The target, an antitoxin Xre/MbcA/ParS-like toxin-binding domain-containing protein from Gammaproteobacteria: MNLMTDDQDRKVRLAAVKIFSNLCAEWSILPEQSFGLLGFAEVEELFAWQNGELDRVNNDKALEMLSHLMAIYKLLHQIFANQKQANAWLLKSNSGFNGDSALNVIQENGLNGGSVVRRYLEQQLG

The starting design, a 63-residue minibinder: MDEEFERLLRRLENSKSSPRARGFGRFLRERLARPLTNISDPEDHQIALRAFAELHVREAAAA

Folding the sequences together gives this model.
């Protein structure tokens, strides 16, 4: 086990934890609503990830999910001039998702859900 | 940005087998130029983008 690798992995996770926390604050969602956005099955996995207890969680999947969430955040703020509208979109029922919210799509479909929502938003830009 | 990070971005942007990797490489380069300051401070943003580049290069190579 390489101590420099462990230190870099911790720095990456801590940066990711802060970014995810800020995303959730912008989107006004609580941990019980948000754990599925990182591919976790329950809120206790989110807490474990935040605390560095990685035996229970897939950190690589969480990081990949976060990369999609950041892309979604950027796209929303390109599409909506009103920041309040951009930040409210993820939870709204959407006819493009058969009445589900984008949050539901991501939680139910993992990485594929993130990709679906990204592509949907890219189409809105033209 | 260090030389290794630049190489990772170029590998993604120039991927011949994965349009998804190419698009993601361009996204990362755009975010380096225009950070998402509402959700990240500069250090966290840089650390995260580099990690995303490493992860997506591995994903593209595994396919």
């Amino acid at each position: 086990m390489n101590l420099m690798t462990d230190d870099q992995d911790r720095k990456v996770r801590l940066a990711a934890v802060k970014i995810f926390s800020n995303l959730c604050a912008e989107w006004s969602i609580l941990p019980e609503q948000s754990f599925g956005l990182l591919g976790f099955a329950e809120v206790e996995e989110l807490f474990a990830w935040q605390n560095g207890e990685l035996d229970r969680v897939n950190n690589d999947k969480a990081l990949e999910m976060l990369s999609h969430l950041m892309a979604i955040y950027k796209l929303l703020h390109q599409i909506f001039a009103n920041q309040k509208q951009a930040n409210a979109w993820l939870l709204k029922s959407n006819s493009g998702f058969n009445g589900d919210s984008a949050l539901n799509v991501i939680q139910e479909n993992g990485l594929n859900g993130g990709s679906v929502v990204r592509r949907y938003l890219e189409q809105q830009l033209g | 940005m260090d030389e290794e990070f630049e190489r990772l971005l170029r590998r993604l942007e120039n991927s011949k087998s994965s349009p998804r990797a190419r698009g993601f490489g361009r996204f990362l380069r755009e975010r380096l130029a225009r950070p998402l300051t509402n959700i990240s401070d500069p250090e966290d943003h840089q650390i995260a983008l580099r990690a995303f580049a490493e992860l997506h290069v591995r994903e593209a190579a595994a396919a």

The target's site is helical, with nonpolar residues such as Val12, Ile19, Leu63 and Met70 alongside charged ones such as Lys18, Asp60, Glu64 and Lys74. The binder meets it with helix 2, helix 3 and the loop between them. Every structure and binding outcome here is predicted, not measured.

All changes are in the binder. Each mutant is built on and compared with the reference, the best design so far.

## Mutant 1

What happens with R31L in helix 2, and A48L and F52L in helix 3?

Result: The mutant is more likely to bind, by the model. Leu31 removes a positive charge beside the target's Lys74. Leu48 reaches the target's Ile19, Leu66 and Met70, partly taking over from the bulkier Phe52. Less repulsion and better nonpolar filling may both help. This mutant becomes the reference.

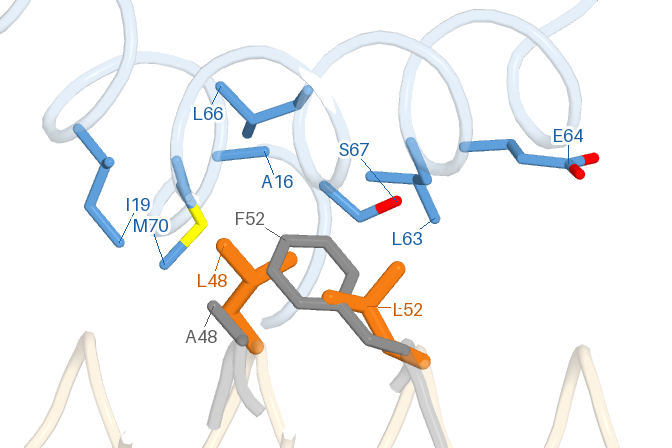
F52L and A48L near the target's Ile19, Leu66 and Met70, with old side chains gray, new ones orange and target residues blue. In every panel, a dashed line is a polar contact in that particular model; the description keeps to bonds found in a majority of the models.

## Mutant 2

How do E30P in helix 2 and L55I in helix 3 fare?

Result: By the model, binding is far less likely. Pro30 gives up the salt bridge to the target's Lys74 and may distort its helix. Ile55 lies against the target's Asp60, as leucine does.

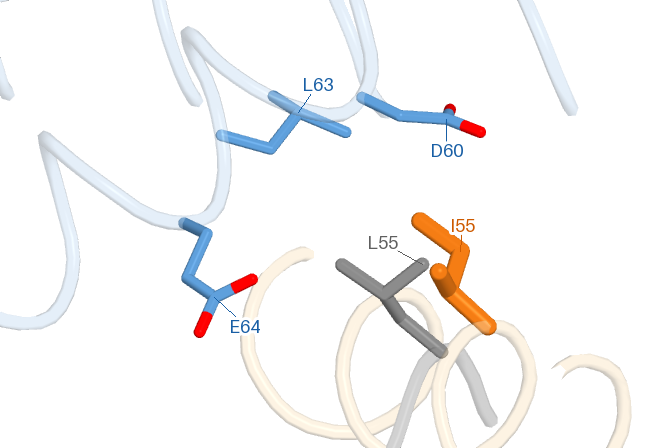
L55I beside the target's Asp60, Leu63 and Glu64.

## Mutant 3

What about F27T in helix 2, with D44L and E59D in helix 3?

Result: The model finds this mutant far less likely to bind and cannot place it reliably. In the reference, Phe27 rests on the target's Ala71 and Asp44 pairs with its Lys18. Losing the ring or the charge could matter.

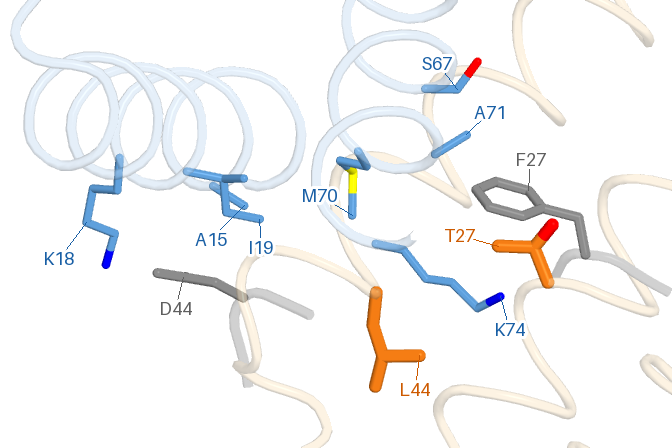
F27T and D44L laid onto the reference pose, near the target's Lys18 and Ala71.

## Mutant 4

Where do I39H in the loop and E59N in helix 3 lead?

Result: Predicted binding becomes less likely. Ile39 nestles against the target's Asn22, Leu23 and Tyr73, with a backbone hydrogen bond to Asn22, whereas the more polar histidine only grazes Asn22. That loss may outweigh removing Glu59's repulsion with the target's Glu64.

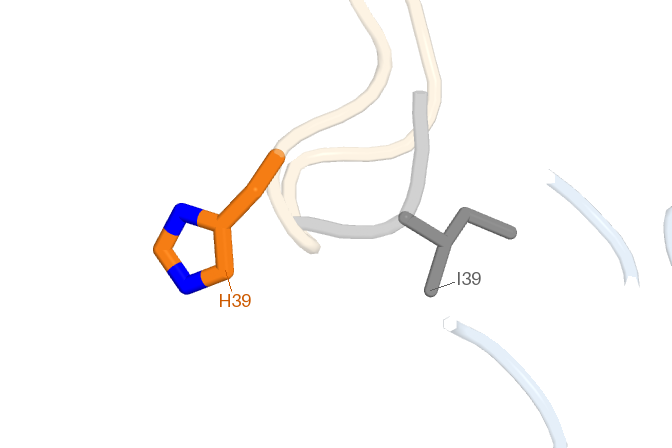
I39H with the old binder laid onto the new pose, and no target residue close enough to draw.

## Mutant 5

What do the loop changes R34D and S40A do?

Result: They make the design more likely to bind, by the model. Arg34 has no lasting contact, but Asp34 settles against the target's oppositely charged Lys74, which loses its salt bridge to the binder's Glu30. Ala40 offers the target's Ile19 a less polar neighbour than serine. Either change could help, and both join the reference.

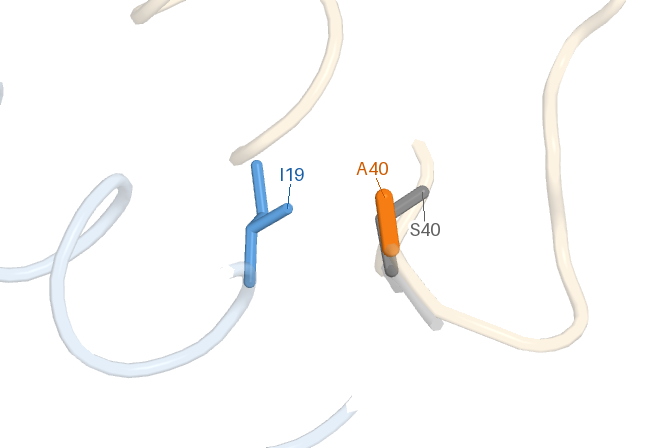
S40A beside the target's Ile19.

## Mutant 6

What follows from R20K in helix 2 and N38G in the loop?

Result: This mutant is less likely to bind, the model says. Neither residue at position 20 holds a target contact. Gly38 drops asparagine's hydrogen bond to the target's Tyr73 and may loosen the loop.

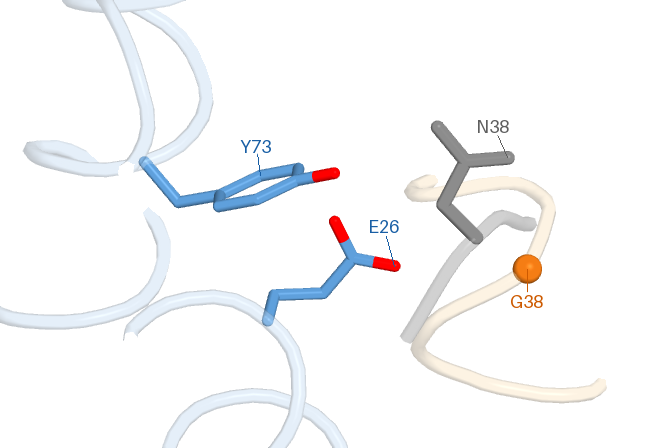
N38G near the target's Glu26 and Tyr73.

## Mutant 7

How does helix 3 take H45T, H56F and E59Q?

Result: The modelled chance of binding falls. Gln59 gains a hydrogen bond to the target's Glu64, but Phe56 cannot make the one histidine provides. Thr45 loses a faint touch on the target's Ile19 and Met70. No single cause stands out.

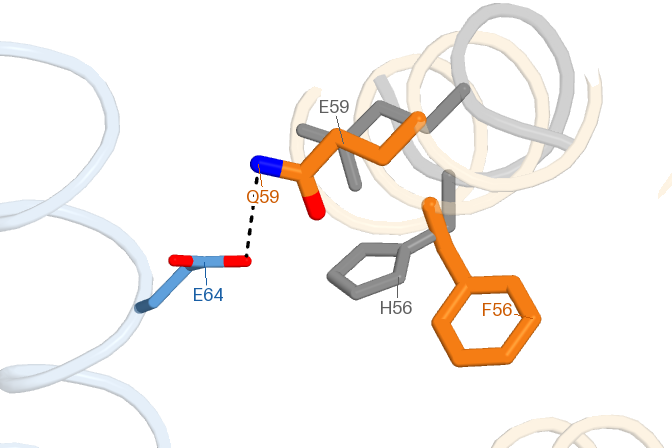
E59Q and H56F near the target's Glu64.

## Mutant 8

And A40P in the loop, with A51E and L55H in helix 3?

Result: Binding is far less likely, by the model. Pro40 leaves the target's Ile19, and neighbouring Ile39 loses its backbone hydrogen bond. Glu51 puts a charge against the target's nonpolar Val12 and near its acidic Asp9, probably a poor fit. His55 stays on the target's Asp60.

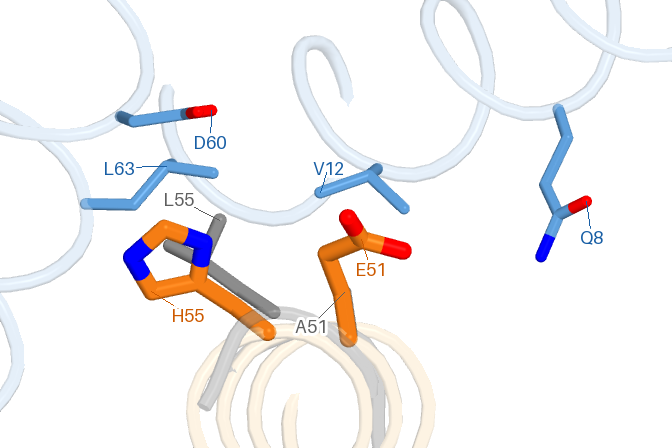
A51E and L55H near the target's Val12, Asp60 and Leu63.

## Mutant 9

What comes of N38H in the loop and I47T in helix 3?

Result: The model rates the mutant less likely to bind. His38 keeps the hydrogen bond to the target's Tyr73. The smaller, polar Thr47 trades the target's Val12 and Ala15 for its Lys11, and the pose shifts, suggesting that isoleucine helps seat the helix.

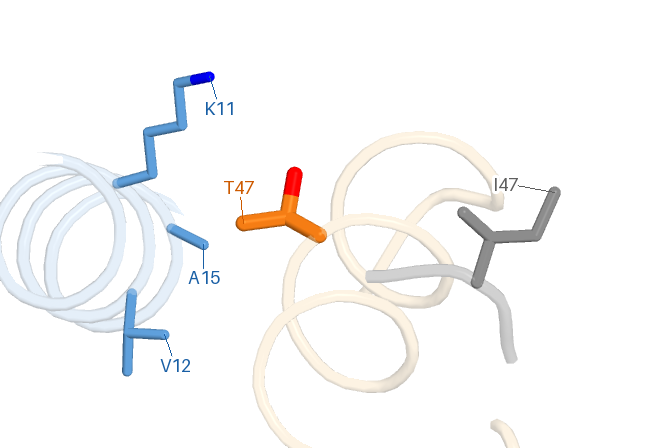
I47T near the target's Lys11, Val12 and Ala15, with the old binder laid onto the new pose.

## Mutant 10

How does the design respond to F27L in helix 2, A40R in the loop and L52M in helix 3?

Result: It is far less likely to bind, by the model. Leu27 loses the target's Ser67, and the long, charged Arg40 abandons its Ile19. Met52 moves from the target's Leu63 and Glu64 to Leu66, Ser67 and Met70. The loop also loses Ile39's backbone hydrogen bond, perhaps disturbed by the arginine.

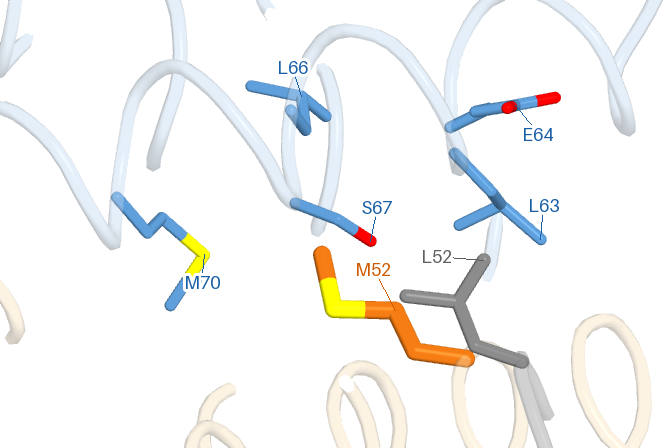
L52M among the target's Leu63, Leu66, Ser67 and Met70.

## Mutant 11

What is the effect of L31Y in helix 2 and I39M in the loop?

Result: The predicted likelihood of binding drops sharply. Met39 keeps isoleucine's contacts and adds the target's Glu26. Tyr31 leaves the target's Ser67 and Ala71 for Ile19 while staying on Met70. The pose shifts, possibly to accommodate the ring.

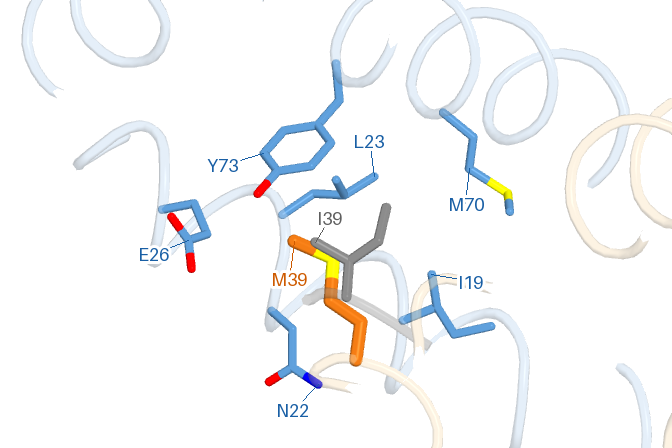
I39M among the target's Asn22, Leu23, Glu26 and Tyr73.

## Mutant 12

What if F27L in helix 2 comes with I39D in the loop and H56S in helix 3?

Result: By the model, the mutant is much less likely to bind. Leu27 keeps phenylalanine's partners here. Charged Asp39, however, withdraws from the target's Leu23 and Tyr73, probably being unsuited to that nonpolar patch, and Ser56 loses the hydrogen bond to its Glu64.

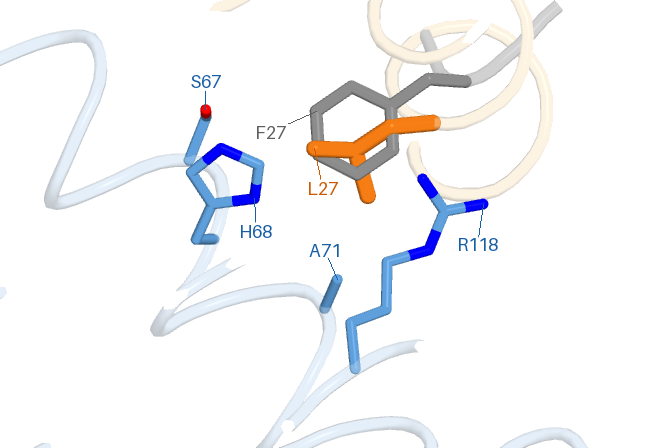
F27L near the target's Ser67, Ala71 and Arg118.

## Mutant 13

How about D34E and N38G in the loop, plus H45W in helix 3?

Result: The model makes binding far less likely. Glu34 keeps the charge but slips off the target's Lys74, so length may matter. Gly38 again loses the target's Tyr73. Bulky Trp45 reaches the target's Met70 as the binder's Leu31 leaves it, hinting at crowding.

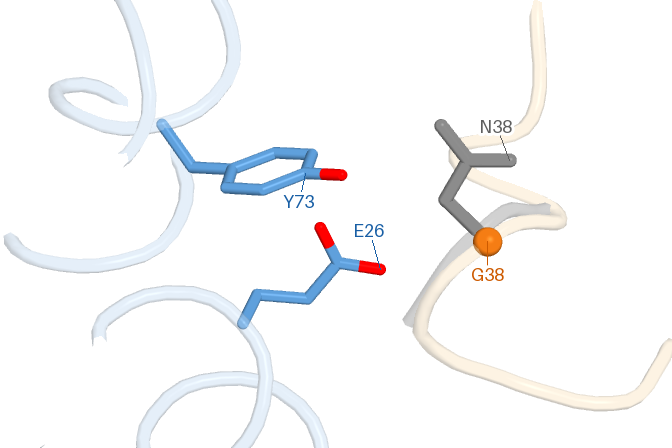
N38G with the target's Glu26 and Tyr73.

## Mutant 14

What happens when N38G in the loop is paired with E59Q in helix 3?

Result: This pair is less likely to bind, by the model. The hydrogen bond to the target's Tyr73 disappears, and Gln59 merely brushes its Glu64, apparently offering little in return.

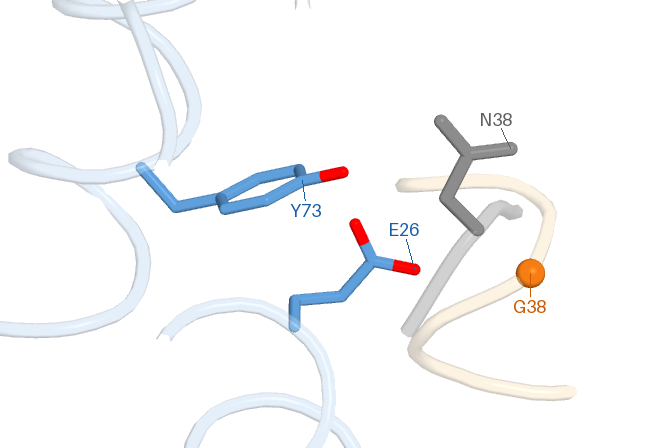
N38G near the target's Tyr73 and Glu26.

## Mutant 15

And when N38G is paired with H56F in helix 3?

Result: The modelled likelihood of binding is about unchanged, and the reference stays. Hydrogen bonds to the target's Tyr73 and Glu64 both go, but Phe56 now leans on Glu64. That packing may compensate, so neither bond seems indispensable.

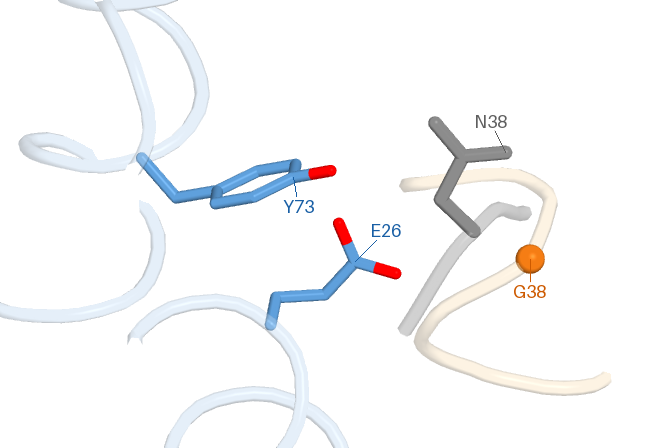
N38G shown with the target's Glu26 and Tyr73.

## Mutant 16

What do L36I and I39K in the loop do alongside L55D in helix 3?

Result: Binding becomes much less likely in the model. Ile36 keeps the target's Met70 and Tyr73 but loses Lys74. Lys39 deserts isoleucine's partners for the target's Glu26, and Asp55 faces the like-charged Asp60. Lost packing and repulsion probably add up.

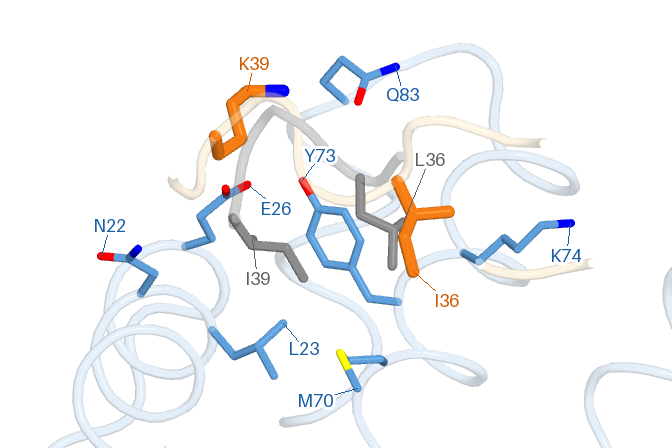
I39K and L36I near the target's Glu26, Met70, Tyr73 and Lys74.

## Mutant 17

How do F27W in helix 2, L36K in the loop and L55R in helix 3 fare?

Result: The mutant is far less likely to bind, by the model. Trp27 swaps the target's Ser67 and Arg118 for Met70. Lys36 loses all of leucine's packing, perhaps repelled by the target's Lys74. A new salt bridge from Arg55 to the target's Glu64 apparently cannot compensate.

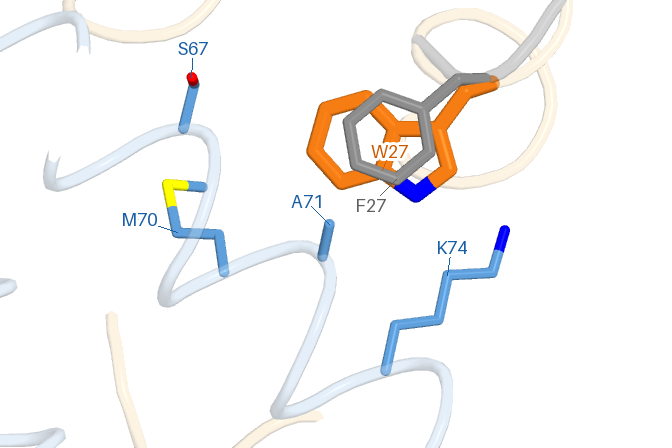
F27W near the target's Ser67, Met70 and Ala71, with the old binder laid onto the new pose.

## What the target wants

The best design overall is mutant 5, carrying R31L, R34D, S40A, A48L and F52L: MDEEFERLLRRLENSKSSPRARGFGRFLRELLADPLTNIADPEDHQILLRALAELHVREAAAA

It has a confidently predicted interface and, by the model, is far more likely to bind than the start.

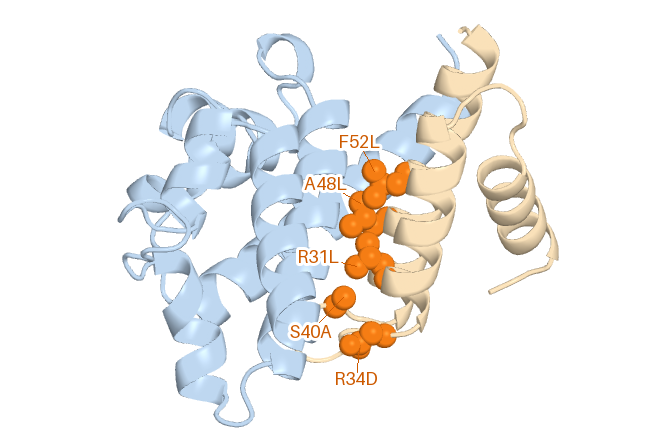
The final complex, with the target pale blue, the binder pale orange and side chains that differ from the start as orange spheres.

Because changes always come in groups, each position's role is an inference. The predictions favor a nonpolar binder face: Phe27 and Leu31 over the target's Ser67 and Ala71, Leu36 and Ile39 around its Tyr73, and Ile47, Leu48 and Leu52 along its Val12, Ile19 and Leu63. Small alanines suit binder positions 40 and 51, and leucine suits 55.

They also favor acidic Asp34 and Asp44 facing the target's Lys74 and Lys18, while the hydrogen bonds from the binder's Asn38 and His56 look more negotiable. They argue against prolines at 30 and 40, charges at 36, 39, 40 and 51, bulky rings at 31 and 45, and like charges facing each other near the target's Asp60 or Lys74.